Researcher: The target is a STAS domain-containing protein from Nitrobacteraceae.

Target sequence: MVTTSSALNQTPDRLPQLLDIVQAKDLCDSLIFLIAQGPVRLDASDVERMSTPSAQVMLAAGRAADAAGIDFKIVDASEVFRNGLQDLGLRAEFTKWMV

Starting nanobody, numbered sequentially along the chain: QVQLVESGGGLVQAGDSLRLSCAASGRTHILFVSAWFRQAPGKEREFVAAIVGILGTTYYADSVRGRFTISKDNAKNTVNLRMNSLKSEDTAIYYCAADSSARYSPIDDPERYLYWGQGTQVTVSS

Predicted structure:
Amino acid sequence: MVTTSSALNQTPDRLPQLLDIVQAKDLCDSLIFLIAQGPVRLDASDVERMSTPSAQVMLAAGRAADAAGIDFKIVDASEVFRNGLQDLGLRAEFTKWMV
Amino acid sequence: QVQLVESGGGLVQAGDSLRLSCAASGRTHILFVSAWFRQAPGKEREFVAAIVGILGTTYYADSVRGRFTISKDNAKNTVNLRMNSLKSEDTAIYYCAADSSARYSPIDDPERYLYWGQGTQVTVSS
């Protein structure tokens, strides 16, 4: 039997160092899968580059999780991650998911 | 097309450790999920562990959680299962499985997996 658990009981999934345009589709696929399994907790401490497409994938994932009633959190965000959101005008959109 | 070949099975004593390896070849870039299943004589194939997506999220059956570790080596195109604290009930043929679909389907359902290896025997004596 496969055990699904809440995000509170899981080690956060670590985002890769590079969230560039090449990674956006794979990131989207992974996030869709995770949301379908239950609560999502992403560790953004290693992020050193973030492209607009990857940021938009993250935004869409957070919105999809909210619509499905799935807890979605981004933890330990790097300065690059936070500054990247600011530069793209997305900081306010992400505030509710960031801890 | 993807081909999967398992290795590392054998006869061990209860309490021992063993490492299984699954070598993937062909169009391995399309793989999204890789998993291990096992089948003991007279029983249905059961889910053991899976590793999913670019984030490498892992899932385990309750019967092996804390004892088994699934991992992936992208440089070698292998998926490994380290099995610690083996018990006689772990005796089974272990199968590597993989699939390219990110669409949700129960990860423990053998029918979601398109690619399968031939299996490797693990026997744990008391």
């Amino acid at each position: 039997m496969v055990t699904t658990s809440s995000a509170l009981n899981q080690t956060p999934d670590r985002l890769p160092q590079l969230l560039d345009i090449v990674q956006a589709k794979d990131l989207c696929d992974s996030l869709i899968f995770l949301i379908a399994q239950g609560p999502v907790r992403l560790d953004a401490s290693d992020v050193e580059r973030m492209s607009t497409p990857s940021a938009q994938v993250m935004l869409a994932a957070g919105r999809a999780a909210d619509a499905a009633g799935i807890d979605f959190k981004i933890v330990d965000a790097s300065e690059v991650f936070r500054n990247g959101l600011q530069d793209l005008g997305l900081r306010a959109e992400f505030t509710k998911w960031m801890v | 097309q993807v081909q999967l070949v398992e290795s590392g099975g054998g006869l061990v004593q209860a309490g021992d450790s063993l490492r299984l390896s699954c070598a993937a070849s062909g169009r391995t870039h399309i793989l999204f999920v890789s998993a291990w299943f096992r089948q003991a004589p007279g029983k249905e194939r059961e889910f053991v562990a899976a590793i999913v997506g670019i984030l490498g999220t892992t899932y385990y059956a309750d019967s092996v959680r804390g004892r088994f570790t699934i991992s992936k080596d992208n440089a070698k195109n292998t998926v490994n299962l380290r099995m610690n604290s083996l018990k006689s009930e772990d005796t089974a043929i272990y199968y590597c499985a993989a699939d390219s679909s990110a669409r949700y389907s129960p990860i423990d359902d053998p029918e979601r997996y398109l690619y399968w290896g031939q299996g490797t025997q693990v026997t744990v004596s008391s």

Modeller: All structures and outcomes here are model predictions, untested by experiment.

Researcher: The first step is p.Thr57Tyr in the nanobody's CDR2. Thr57 hydrogen-bonds to the target's Asp13 and rests against both Asp13 and Leu34. Is affinity predicted to improve on the starting design, our reference?

Modeller: No, it is predicted to fall sharply. The variant has no reliable docked position. Tyrosine keeps a hydroxyl but holds it beyond a bulky ring, probably a poor match for the space threonine fills.

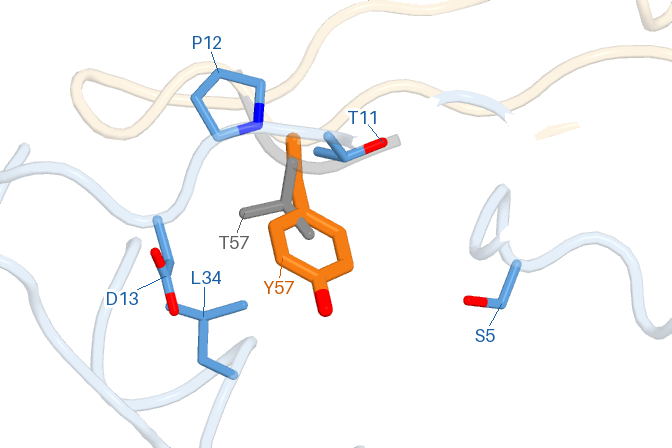
Position 57 in p.Thr57Tyr near the target's Asp13 and Leu34, with the old side chain gray, the new one orange and target residues blue. The close-ups each come from a single predicted structure, whose polar contacts are dashed; the text follows the consensus of the predictions, so the two can differ.

Researcher: In CDR3, Asp108 touches the target's Val2. Is p.Asp108Glu expected to enhance or reduce affinity?

Modeller: It is expected to do neither. The pose moves, and Glu108 meets the target's Ser5 instead. The longer acid seems to trade one peripheral contact for another.

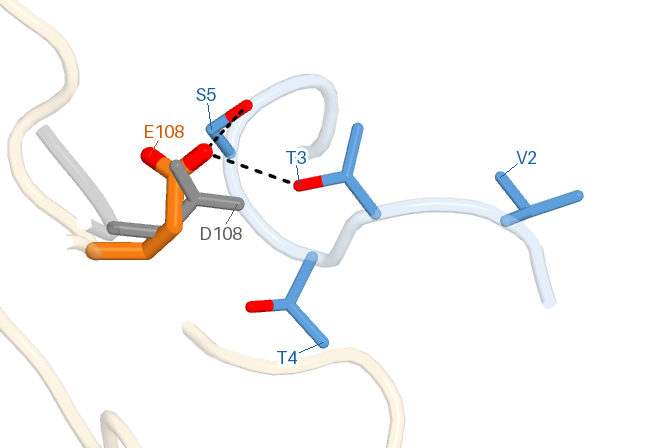
The p.Asp108Glu mutation beside target residues Val2 to Ser5.

Researcher: Next come p.Phe32Trp in CDR1 and p.Tyr104Trp in CDR3. Phe32 lies on the target's Asp29, Ser30 and Phe33, and Tyr104 on its Ala36 and Gln37. Would one anticipate weaker binding?

Modeller: Yes, much weaker binding is anticipated, with no dependable pose. Either larger ring could crowd the interface, and this step cannot separate them.

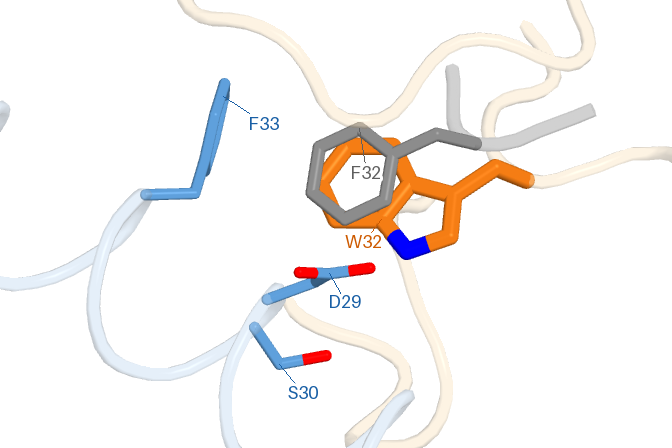
The p.Phe32Trp mutation with the target's Asp29, Ser30 and Phe33.

Researcher: Val52 in CDR2 sits against the target's Phe33. What is the verdict on p.Val52Trp: tighter, looser or the same?

Modeller: Far looser, by prediction, and the binding arrangement becomes uncertain. Tryptophan might stack with phenylalanine given room, but this spot apparently has little to spare.

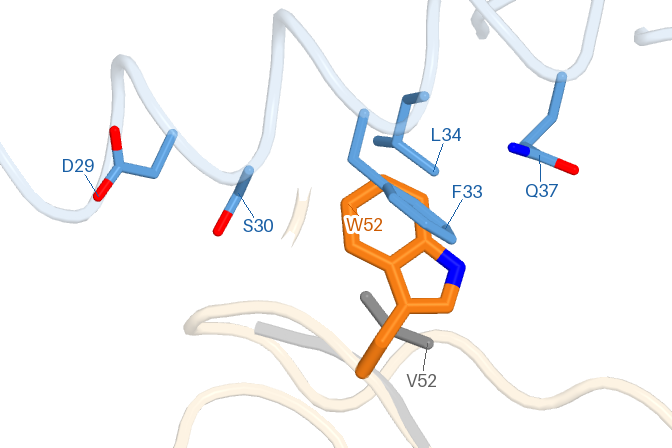
The p.Val52Trp variant laid onto the earlier design's pose, with target residues including Ser30, Phe33 and Leu34.

Researcher: Now p.Val52Phe comes with p.Ile107Val. Val52 touches the target's Phe33, while Ile107 in CDR3 touches both Phe33 and Val2. Is predicted affinity enhanced over the reference?

Modeller: No, it is greatly diminished, and no convincing complex emerges. Given the tryptophan result, I suspect the ring at 52, although shortening Ile107 could contribute.

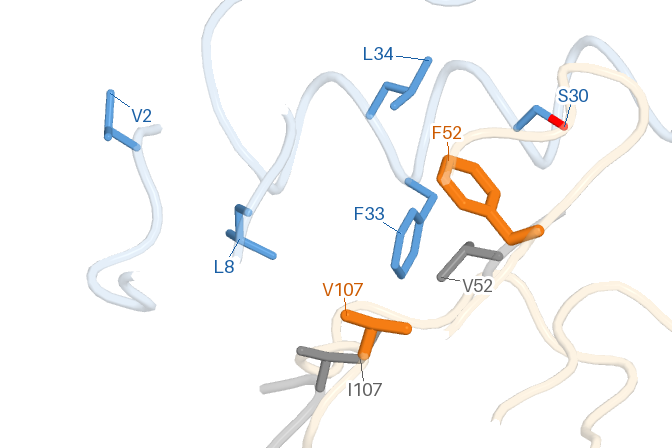
The p.Val52Phe and p.Ile107Val mutations with target residues including Val2 and Phe33.

Researcher: Take p.Val52Met with p.Ala102Trp. Val52 contacts the target's Phe33, and Ala102 in CDR3 its Asp29. Is the pair expected to enhance or reduce affinity?

Modeller: It is expected to reduce it severely, again without a trustworthy pose. Methionine is flexible but longer than valine, and tryptophan dwarfs alanine, so either may be too big. Every variant enlarging residue 52 so far has fared badly.

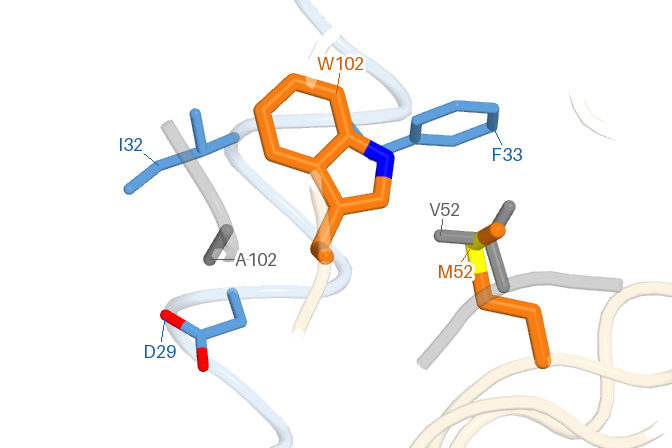
The p.Ala102Trp and p.Val52Met mutations with the target's Asp29, Ile32 and Phe33.

Researcher: What about p.Tyr104Phe with p.Ile107Val? Tyr104 reaches the target's Ala36 and Gln37, and Ile107 its Val2 and Phe33. Would one anticipate weaker binding?

Modeller: No, comparable binding is anticipated, so the reference stays. Phe104 keeps only Ala36, and Val107 only Phe33. The nanobody's Tyr59 also loses the target's Gln37, while its Ile54 swaps the target's Gln23 for Leu27. The lost contacts look dispensable, and tolerance of Val107 here points further toward Phe52 as the earlier problem.

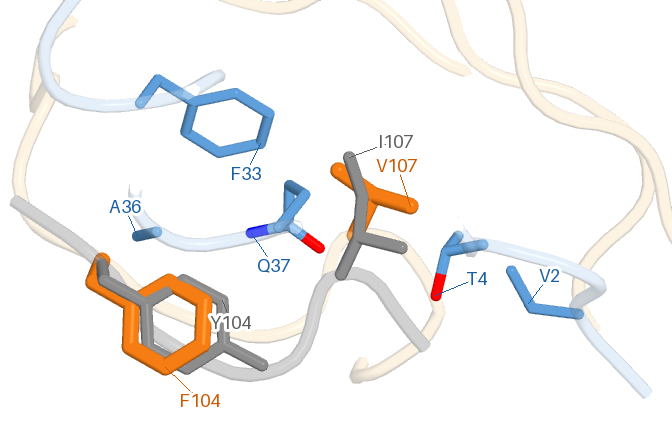
The p.Tyr104Phe and p.Ile107Val mutations with target residues including Val2, Phe33, Ala36 and Gln37.

Researcher: The mutation p.Asp108Asn removes the charge from the residue touching the target's Val2. Tighter, looser or the same?

Modeller: The same, as modelled. Asn108 has no lasting contact with the target, and the nanobody's Tyr59 lets go of the target's Gln37. The negative charge at 108 appears unnecessary.

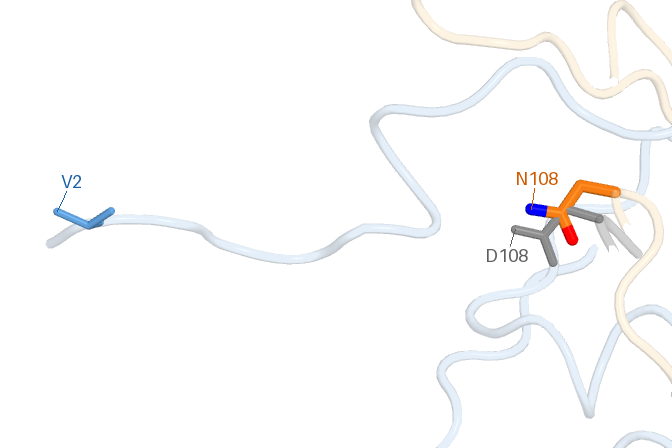
The p.Asp108Asn mutation near the target's Val2.

Researcher: Next are p.Phe32Leu and p.Ile54Phe. Phe32 covers the target's Asp29, Ser30 and Phe33. Ile54 in CDR2 touches its Gln23 and Asp26 and forms a backbone hydrogen bond to Ser30. Is predicted affinity enhanced?

Modeller: No, it is diminished, and the nanobody repositions. Leu32 loses Ser30. Phe54 spreads over the target's Pro16, Gln23, Asp26, Leu27 and Ser30 but lacks that hydrogen bond. The nanobody's Val33 gains the target's Phe33 and its Ile107 backbone bonds to Gln37, yet its Leu55, Tyr59 and Tyr104 lose Leu15, Phe33 and Gln37 respectively. The new contacts apparently fail to make up for the original fit, and either mutation could be responsible.

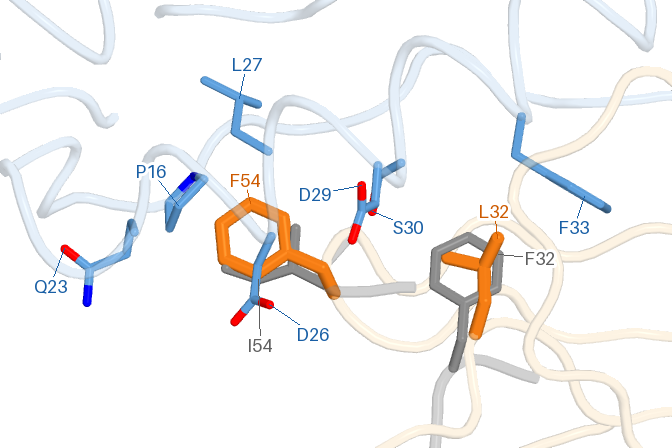
The p.Ile54Phe and p.Phe32Leu mutations with target residues including Asp26, Leu27, Ser30 and Phe33.

Researcher: Ala102 rests on the target's Asp29. Is p.Ala102Pro expected to enhance or reduce affinity?

Modeller: It is expected to enhance it, and this variant becomes the reference. Pro102 still touches Asp29, and the nanobody's Tyr59 loses the target's Gln37, so contacts don't explain the gain. A slightly fuller side chain that restricts the backbone may steady CDR3.

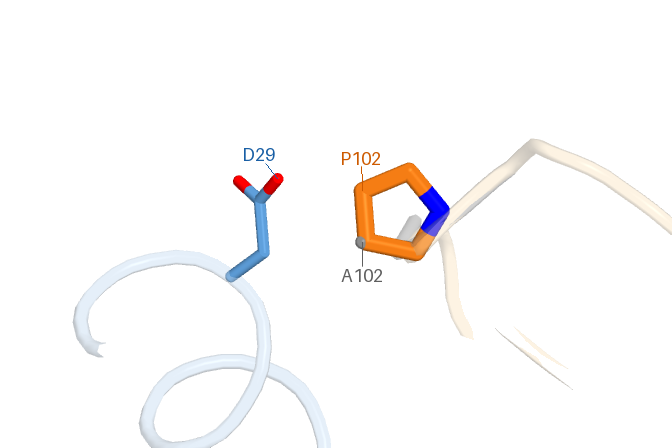
The p.Ala102Pro mutation beside the target's Asp29.

Researcher: Now consider p.Ile54Ser with p.Thr57Lys. Ile54 contacts the target's Gln23 and Asp26, with its backbone bonded to Ser30. Thr57 bonds to the target's Asp13 and touches Leu34. Would one anticipate weaker binding than the new reference?

Modeller: Yes, weaker binding is anticipated. Ser54 hydrogen-bonds to Asp26 through backbone and side chain but gives up Gln23 and Ser30. Lys57 keeps Leu34 and forms a salt bridge with Asp13, which the nanobody's Leu55 no longer touches. Polar pairings must compete with water, so they may not repay the lost packing, though neither mutation is isolated.

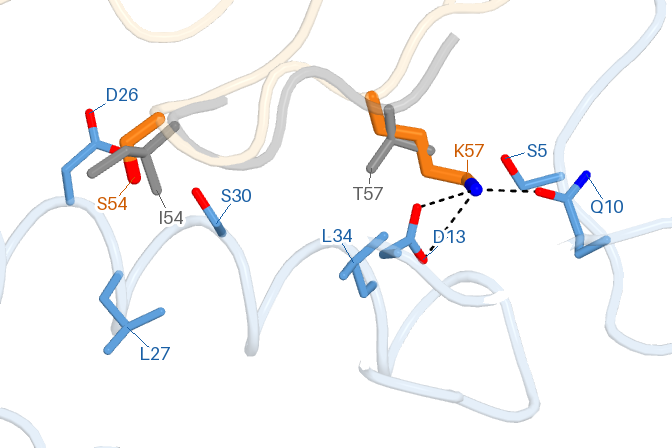
The p.Ile54Ser and p.Thr57Lys mutations with target residues including Asp13, Asp26, Ser30 and Leu34.

Researcher: In CDR2, Gly53 just grazes the target's Ser30, and Tyr59 leans on its Phe33. What is the verdict on p.Gly53Glu with p.Tyr59Lys?

Modeller: Much looser in the prediction, with no credible placement. Glutamate may not fit where glycine sat, and lysine removes an aromatic partner of Phe33. Either could account for it.

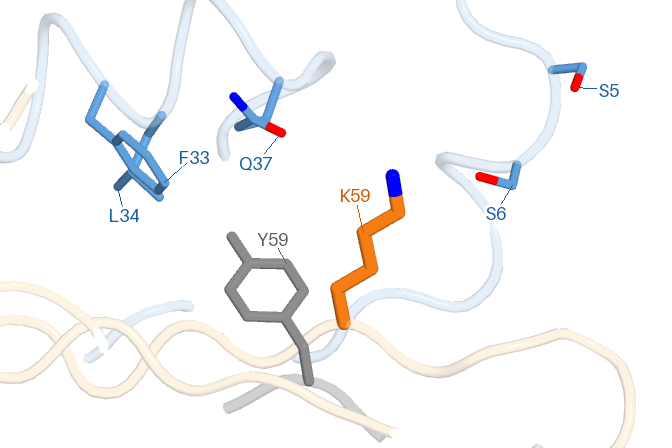
The p.Tyr59Lys mutation with target residues including Phe33, Leu34 and Gln37.

Researcher: Does p.Phe32Thr, replacing the ring that lies across the target's Asp29, Ser30 and Phe33, enhance predicted affinity?

Modeller: No, it is strongly diminished, and the pose is unresolved. This mutation stands alone, so position 32 itself matters. Threonine is probably too small and polar to cover that stretch of helix.

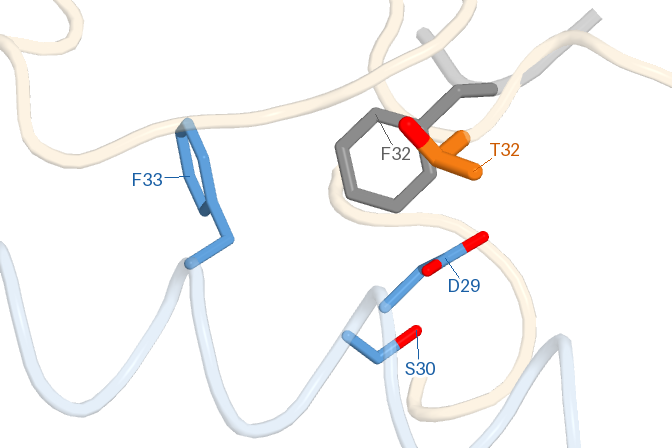
The p.Phe32Thr mutation with the target's Asp29, Ser30 and Phe33.

Researcher: Next, p.Gly56Glu joins p.Asp108Val. Gly56 in CDR2 has no persistent target contact, and Asp108 touches the target's Val2. Is the pair expected to enhance or reduce affinity?

Modeller: It is expected to enhance it, and both mutations enter the reference. Glu56 makes no regular contact either, and Val108 only brushes the target's Met1. Valine may suit that nonpolar end of the chain, but the contacts explain little, and neither mutation can take the credit alone.

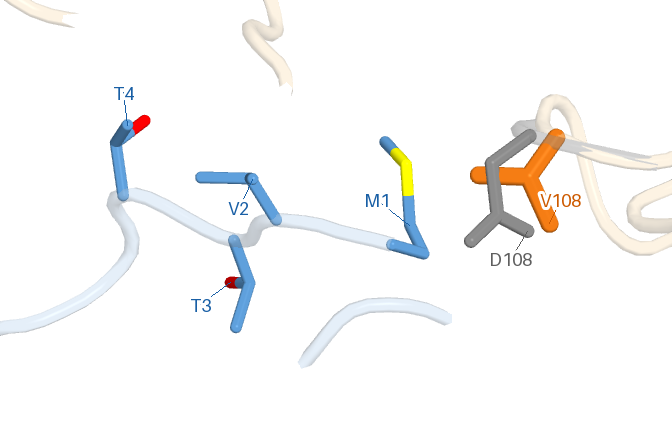
The p.Asp108Val mutation near target residues Met1 to Thr4.

Researcher: With p.Tyr104Gly, the side chain touching the target's Ala36 and Gln37 disappears. Would one anticipate weaker binding?

Modeller: No, one would anticipate better binding, and Gly104 is carried forward. It has no sustained target contact, but its neighbour Arg103 now lies against the target's Ile32. Glycine may let CDR3 settle differently. The ring appears unnecessary, consistent with the earlier indifference to losing its hydroxyl.

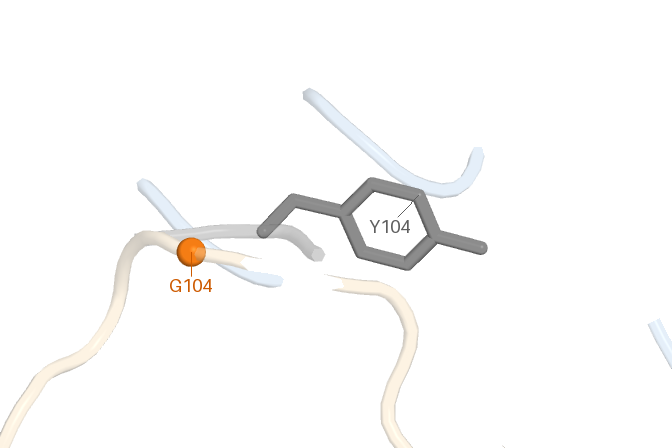
The p.Tyr104Gly site with the old binder laid onto the new pose, where no target residue is near enough to be drawn.

Researcher: Pro102 touches the target's Asp29. Is p.Pro102Val tighter, looser or the same?

Modeller: About the same, by prediction, so proline stays. Val102 contacts Asp29 and also the target's Ile32, which the nanobody's Arg103 releases. Framework Asp62 gains a hydrogen bond to the target's Thr3. Branched valine also limits backbone freedom, so a compact, nonpolar residue may matter more than proline's ring.

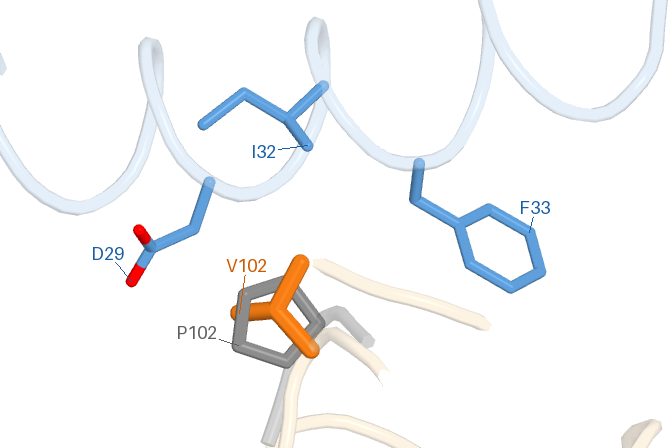
The p.Pro102Val mutation with the target's Asp29, Ile32 and Phe33.

Researcher: With p.Phe32Asp, an acid replaces the ring on the target's Asp29, Ser30 and Phe33. Is predicted affinity enhanced?

Modeller: No, it drops steeply. Asp32 holds no stable contact, and the pose changes, bringing the nanobody's Pro102 against the target's Phe33. As with threonine, losing the ring is the likely cause, perhaps compounded by repulsion from Asp29.

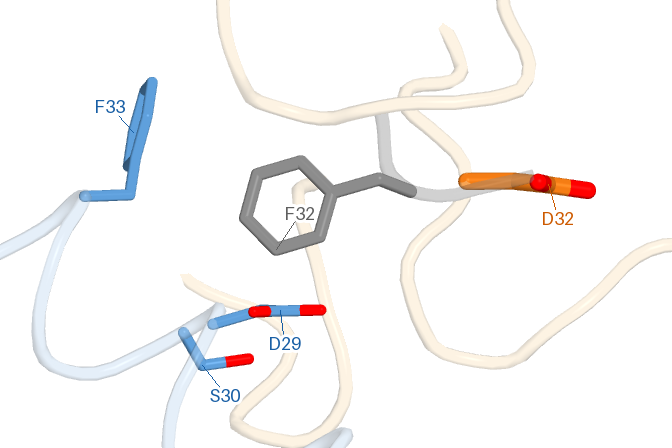
The p.Phe32Asp mutation with the target's Asp29, Ser30 and Phe33.

Researcher: Take p.Thr57Ile with p.Val108Ser. Thr57 bonds to the target's Asp13 and touches Leu34, and in the current reference Val108 rests on the target's Val2. Is the pair expected to enhance or reduce affinity?

Modeller: It is expected to reduce it greatly. Ile57 keeps Leu34 but loses Asp13, and Ser108 disengages. The nanobody's Leu55 also loses Asp13, and its Ile54 moves from the target's Leu27 to Gln23. Since polar residues at 108 were tolerated earlier, I suspect the lost hydrogen bond at 57, though this pair cannot prove it.

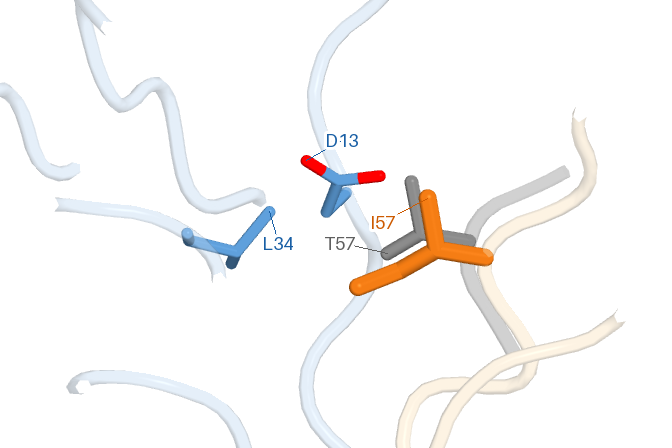
The p.Thr57Ile mutation with the target's Asp13 and Leu34.

Researcher: Which design is best overall, and what does this target want from a binder?

Modeller: The best carries p.Gly56Glu, p.Ala102Pro, p.Tyr104Gly and p.Asp108Val. It is predicted to bind far better than the start, with a confidently modelled interface.

Final sequence: QVQLVESGGGLVQAGDSLRLSCAASGRTHILFVSAWFRQAPGKEREFVAAIVGILETTYYADSVRGRFTISKDNAKNTVNLRMNSLKSEDTAIYYCAADSSPRGSPIVDPERYLYWGQGTQVTVSS

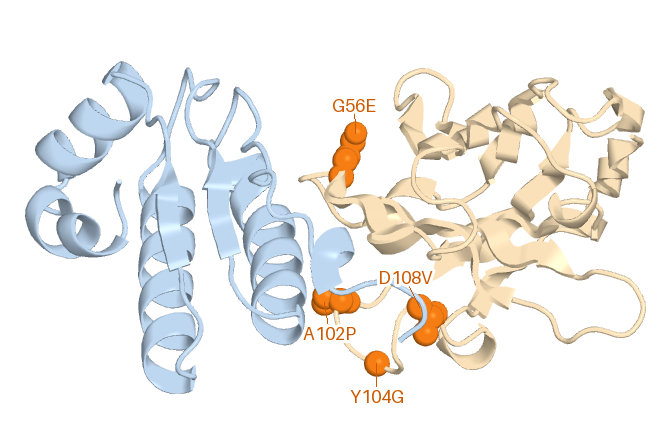
The final complex, with the target pale blue, the binder pale orange and side chains that differ from the start as orange spheres.

Modeller: The predictions favor preserving the nonpolar cluster around the target's helical Phe33, formed by the nanobody's Phe32, Val52, Tyr59 and Ile107. Position 32 does best with phenylalanine and 52 with compact valine, while 107 can apparently be valine too. In CDR2, they favor keeping Gly53, Ile54 against the target's Asp26 and Leu27 with its backbone bond to Ser30, Leu55 against the target's Asp13, Leu15 and Ser30, and a short hydrogen-bonding Thr57 facing Asp13.

CDR3 is more adaptable. The predictions favor proline or valine at 102 against the target's Asp29, and glycine at 104, with Arg103 reaching the target's Ile32. Val108 joins framework Phe47 on the target's Val2, though its predicted benefit appears only together with Glu56. They argue against bulky rings at 52 or 57, small polar or acidic residues at 32, and trading the existing CDR2 fit for new contacts, even a salt bridge.